The surface this nanobody covers on its target, a DUF2023 domain-containing protein from Bacteroidota, takes in one face of a helix, a neighbouring strand, some loops and part of a second helix. Every structure and outcome below is a computer prediction that no experiment has checked.

Target sequence: MIGSSYYMFSDFKVMAHLIYEYKKGLRQLALITIPTDNRHNAEQMLSVKGMDYIIQEVDKDKINIFFGDSRCLRIIESFNQSSLSKLSDEQDFMLGIMLGYDRAQQCERYLSRTQKHGNLLKAV

Starting nanobody: QVQLQESGGGLVQAGGSLRLSCAASGNTFVIGDMGWYRQAPGKEREFVAAIFFYDGTRYADSVKGRFTISRDNAKNTVYLQMNSLKPEDTAVYYCASLSGGYWGQGTQVTVSS

Numbering runs sequentially along each chain and follows no antibody scheme. At the start, the binder's CDR2 and framework lie against the target helix carrying K13, V14, H17, L18 and E21. CDR3 runs alongside target strand residues L31 and T33, while CDR1 reaches target R27, Y101 and Q105.

Step 1 is R58N in CDR2. The binder's arginine rests against target H17, with its positive charge close to that of target K13. The way I see it, the substitution is a non-event for predicted binding, and it is not kept. Asparagine only grazes both residues, and binder F53 picks up target D102. Any relief from charge repulsion may be offset by the lost packing.

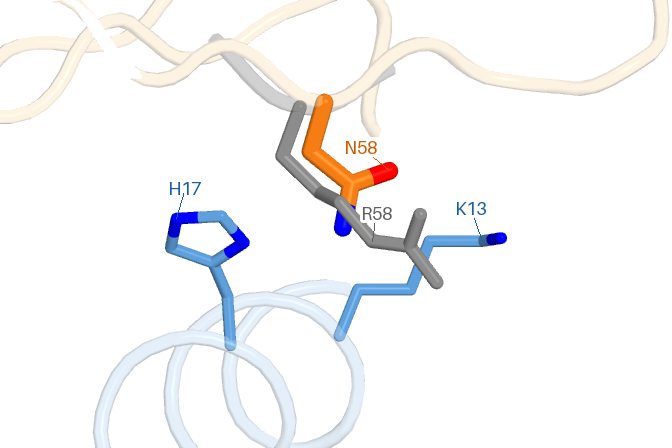
R58N beside target K13 and H17, with the old side chain in gray, the new one in orange and target residues in blue. The close-ups each come from a single predicted structure, whose polar contacts are dashed; a bond that most other predictions lack is treated as absent in the text.

Step 2 is G32A/F52L. Binder G32 in CDR1 brushes target Y101, and F52 in CDR2 sits against target V14, H17 and L18. In this model, the pair leaves the binder far worse at binding, with no reliable placement on the target. Leucine may cover the helix less well than a ring, or alanine may crowd CDR1, but the two effects cannot be separated.

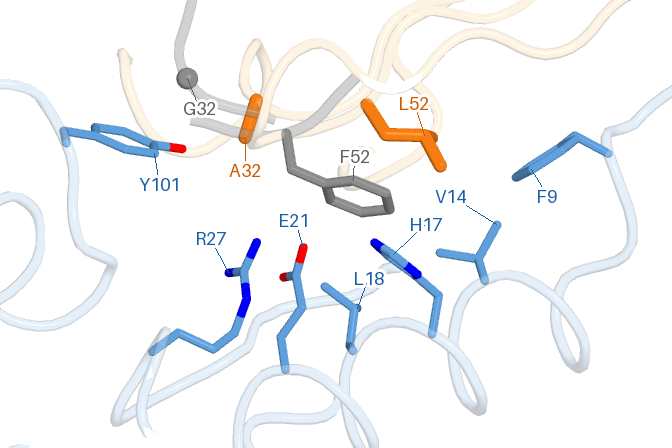
G32A/F52L with target residues including V14, H17, L18 and Y101.

Step 3 is D33H in CDR1. The aspartate forms a salt bridge with target R27 and both hydrogen-bonds to and rests against target Y101. The predicted consequence for complex formation is a large loss, and the model cannot settle on a binding mode. Histidine is bulkier and lacks the negative charge, so it probably cannot stand in for a carboxylate between these partners.

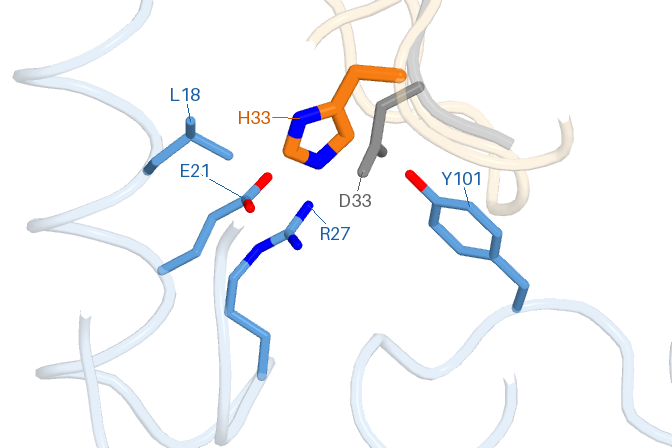
D33H, laid onto the earlier design's pose, with target L18, E21, R27 and Y101.

Step 4 is Y59F/S99F. Binder Y59 hardly meets target K13, whereas S99 in CDR3 lies against target L31 and hydrogen-bonds to its backbone and to target Y101. This variant classifies as strongly affinity-reducing in the prediction, and yields no trustworthy complex. I suspect S99F, which swaps a small hydrogen-bonding side chain for a large ring, though neither substitution is tested alone.

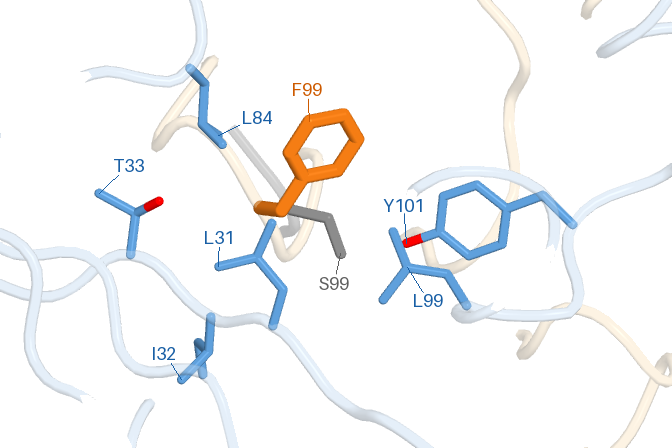
S99F among target residues including L31, T33 and Y101.

Step 5 is L98F in CDR3. The leucine touches target V14, and its backbone hydrogen-bonds to that of target T33. The variant is a better predicted binder than the starting design and becomes the best design so far. Phenylalanine keeps both contacts. Elsewhere, the backbone of binder N73 gains a hydrogen bond to target Q105, and binder F47 loses target K13. The ring may fill the hydrophobic space near V14 more fully, although the contacts do not establish that.

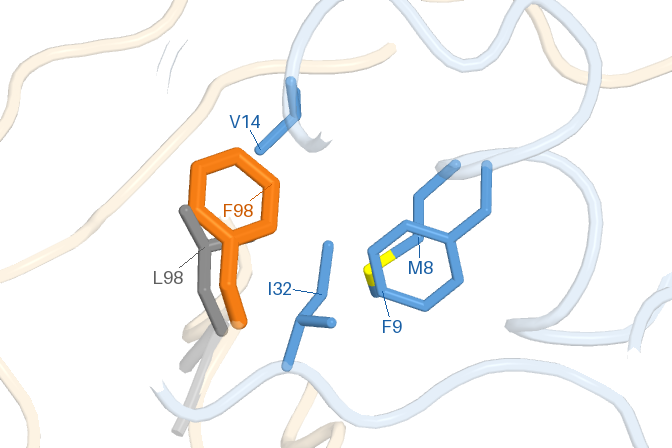
L98F with target M8, F9, V14 and I32.

Step 6, now with F98 in place, is F52Y. The binder's phenylalanine at this point lies against target V14, H17, L18 and E21. It would seem that the substitution leaves predicted affinity far lower, and no dependable pose emerges. The only addition is a hydroxyl at the ring's tip, which may lack room or be buried without a hydrogen-bond partner.

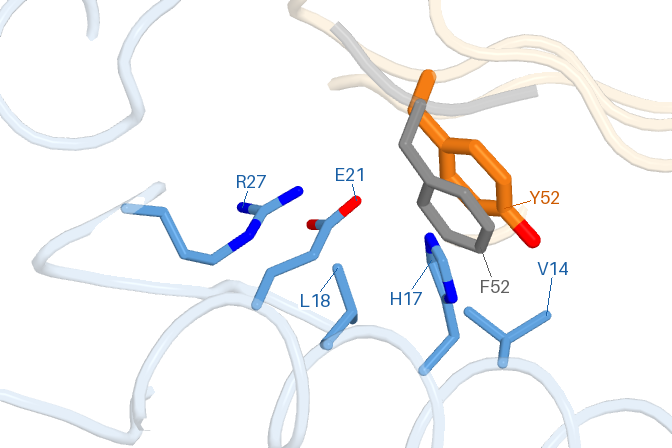
F52Y with target V14, H17, L18, E21 and R27.

Step 7 is F98S, replacing the binder ring that touches target V14 at the position whose backbone pairs with target T33. As I read the prediction, this is a large loss for binding. Serine keeps the backbone bond but does not reach V14, and binder D33 loses its hydrogen bond and packing with target Y101. A small polar side chain probably leaves this hydrophobic space underfilled, letting nearby contacts slip.

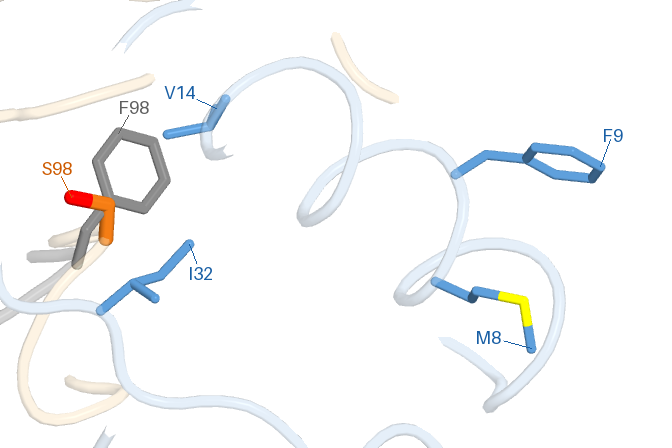
F98S with target M8, F9, V14 and I32.

Step 8 is G101V in CDR3, where the binder's glycine makes only glancing contact with target M8 and T33. In this model, the binder appears much worse at binding. Valine presses against target T33 and K62, and binder R58 gains a hydrogen bond to target H17, so the added contacts do not explain the result. Perhaps a branched side chain hinders the backbone shape CDR3 needs beside the strand.

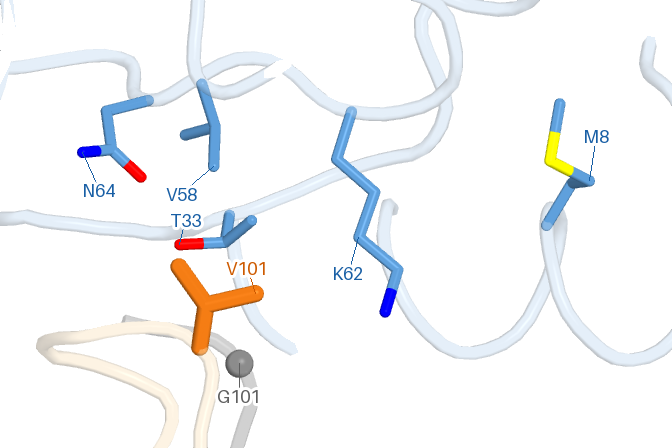
G101V with target residues including M8, T33 and K62.

Step 9 is G32L/F52W. Binder G32 skims target Y101, while F52 covers target V14, H17, L18 and E21. For complex formation, the computed result is a loss. Tryptophan retains those helix contacts and adds a hydrogen bond to H17, and leucine reaches target L99 and Y101. However, binder D33 and F53 both lose their hold on Y101. The added bulk may displace them, but either substitution could be responsible.

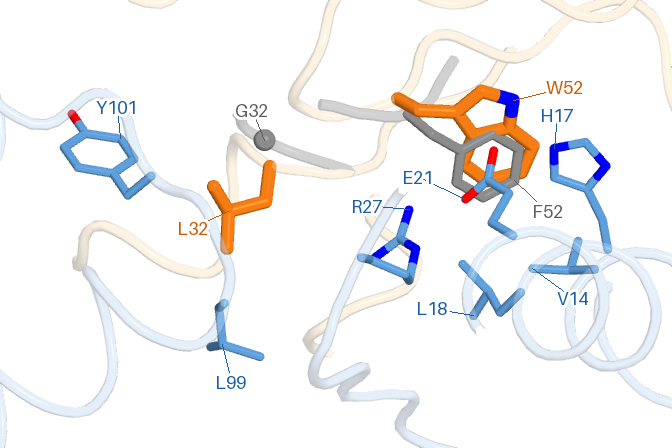
G32L/F52W with target residues including V14, H17, L18, L99 and Y101.

Step 10 is F52V, again replacing the binder ring that spans target V14, H17, L18 and E21. The predictions class it as sharply affinity-reducing, with no credible docked arrangement. Valine is hydrophobic but short, and probably cannot cover this stretch of helix. Together with the tyrosine result, that suggests both reach and a nonpolar tip matter here.

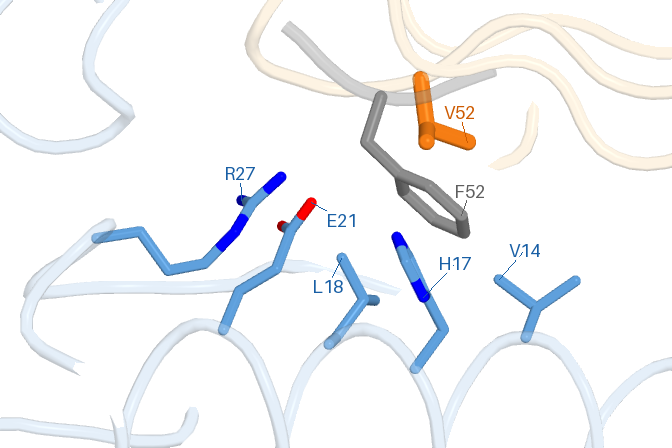
F52V with target V14, H17, L18, E21 and R27.

Step 11 is F53M/G101T. Binder F53 in CDR2 leans on target R27, G100 and Y101, and binder G101 lightly brushes target M8 and T33. The variant is a worse predicted binder than the best design so far. Methionine contacts target L99, G100 and Y101, and threonine meets T33. Binder D33 loses its grip on target Y101, while binder Y54 gains target R27 but loses its hydrogen bond to target E21. Threonine is branched like valine and may cause similar trouble, though losing the ring could also contribute.

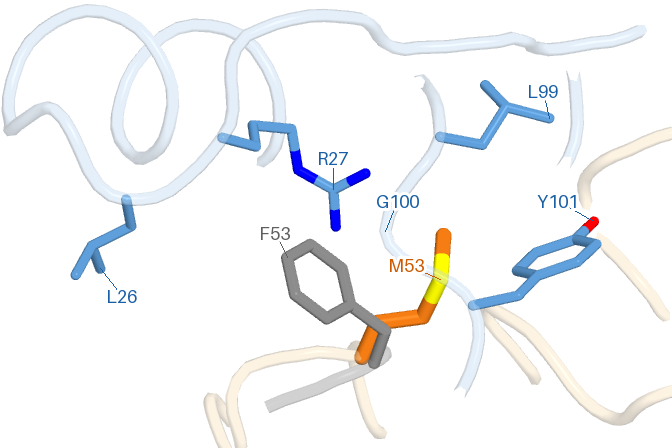
F53M with target L26, R27, L99, G100 and Y101.

Step 12 is R58T/F98L. Binder R58 rests on target H17, and F98 touches target V14 while pairing with the T33 backbone. It would seem that the pair leaves predicted affinity higher, and this becomes the best design so far.

The pose shifts. Binder T58 and F47 lie against target K13, while L98 keeps the backbone pairing without packing against V14. Binder Y54 trades target E21 for a hydrogen bond to the target L26 backbone, the backbone of binder G101 bonds to T33, and binder F53 leaves target R27. Since F98L restores the original leucine, the gain over the start belongs to R58T. Asparagine also removed the charge without helping, so threonine's compact shape and methyl group, set against the lysine's hydrocarbon stem, probably matter too.

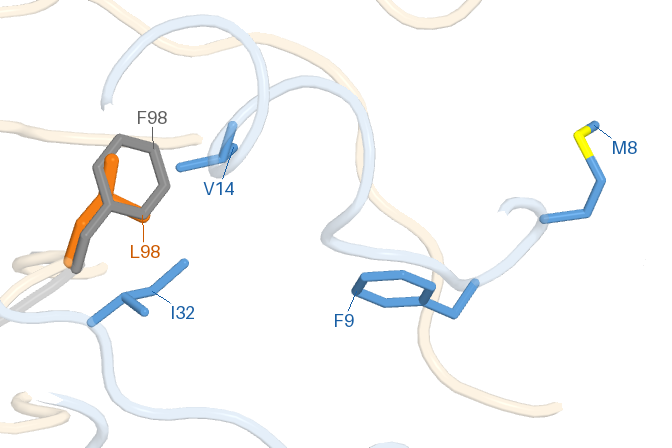
F98L with target M8, F9, V14 and I32.

Step 13, on the T58 design, is N27R/A50T. Binder N27 in CDR1 just reaches target S112, and A50 in CDR2 just reaches target V14. To my eye, the prediction shows a large loss for binding. Both new side chains remain marginal, with arginine near target E108 and S112. Binder F52 loses V14 and T58 loses target K13, despite new contacts from binder F47, F53 and N73. Threonine at 50 may disturb its neighbours on the helix, but the arginine cannot be ruled out.

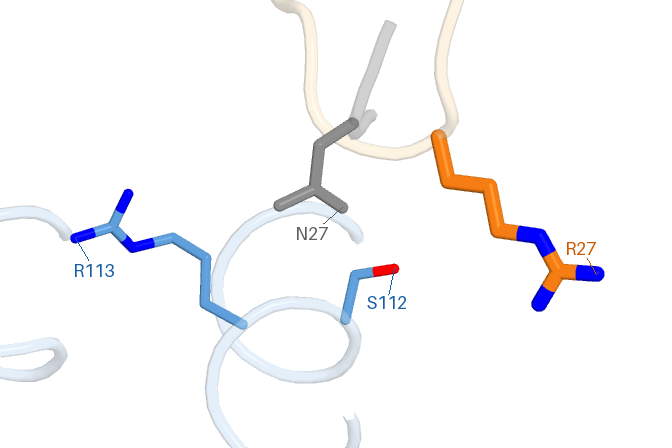
N27R with target S112 and R113.

Step 14 is N27D, at the same binder asparagine on the fringe of target S112. In this model, it appears to leave binding no better or worse, and it is not carried forward. Aspartate only grazes target R109, forming no salt bridge, and binder Y54 gains a hydrogen bond to the target G100 backbone. The position is probably too peripheral for this charge to count.

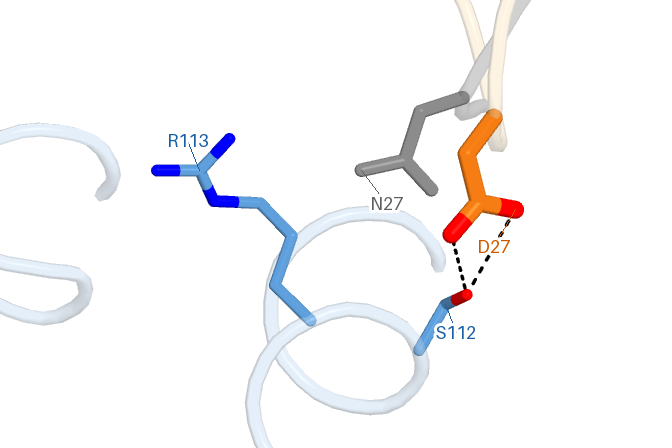
N27D with target S112 and R113.

Step 15 is G32N/D33F. Binder G32 is in faint contact with target Y101. Binder D33, though near the like charge of target E21, pairs with target R27 and hydrogen-bonds to Y101. The expected effect on complex formation is a large loss, and the binder's placement becomes uncertain. Phenylalanine can make neither polar interaction, which fits the D33H result, although G32N may share the blame.

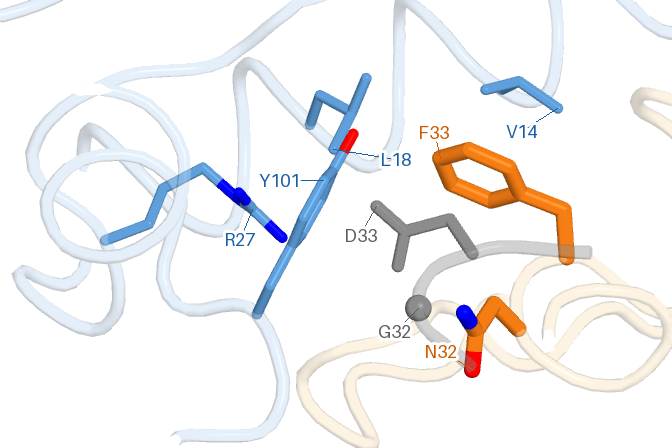
G32N/D33F with target V14, L18, R27 and Y101.

Step 16 is G56H/L98P. Binder G56 in CDR2 scarcely meets target H17, and L98 pairs with the target T33 backbone. This one falls in the strongly affinity-reducing class of predictions. Histidine hydrogen-bonds to target E21, while proline touches target V14 and keeps a backbone bond to T33. Binder F53 gains target R27 and L99, but the binder's D33, Y54 and T58 lose their links to target Y101, L26 and K13, respectively. Either a stiffer CDR3 or a more crowded CDR2 could be unseating the binder.

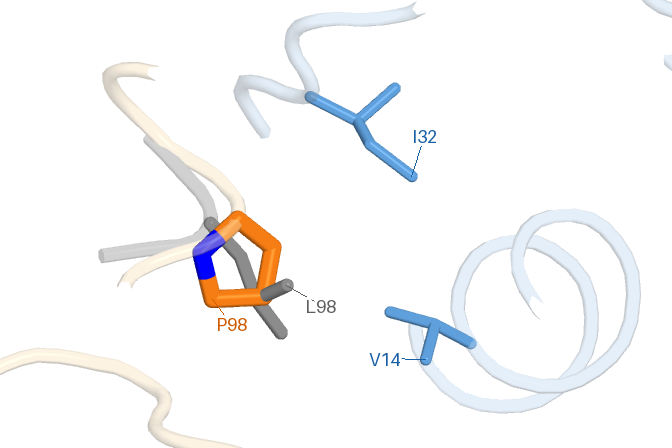
L98P with target V14 and I32.

The best design overall is the one from step 12. It differs from the start only by R58T, yet is predicted to bind far better, with a confidently modelled interface.

Final nanobody: QVQLQESGGGLVQAGGSLRLSCAASGNTFVIGDMGWYRQAPGKEREFVAAIFFYDGTTYADSVKGRFTISRDNAKNTVYLQMNSLKPEDTAVYYCASLSGGYWGQGTQVTVSS

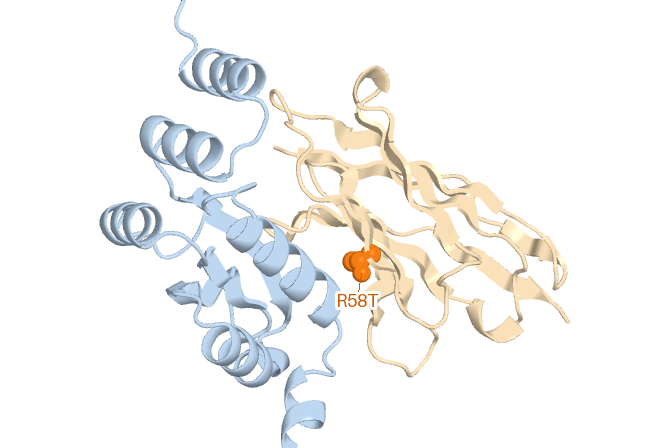
The whole final complex, with the target in pale blue, the binder in pale orange and the changed side chain, T58, as orange spheres.

For this target, the predictions favor phenylalanine at binder position 52, across target V14, H17 and L18, and aspartate at 33, engaging target R27 and Y101. That hydrogen bond to Y101 disappears in several of the weaker designs. Beside target K13 they favor threonine at 58, with binder F47 and the D61 salt bridge alongside. Along the target strand they favor leucine or phenylalanine at 98, serine at 99 and glycine at 101, with CDR3 backbone bonds to target T33. Binder Y37, bonded to target D11, and F53 and Y54, on the target's loops, are also part of the interface, though none is tested alone.

The predictions argue against shrinking the binder's F52 or adding a hydroxyl to it, giving up the charge at 33, putting serine at 98 or branching at 101. Bulk at 32 or 99 and proline at 98 are suspect too, but appear only in paired substitutions. Extra contacts are a poor guide here, since several variants add them and still lose predicted affinity.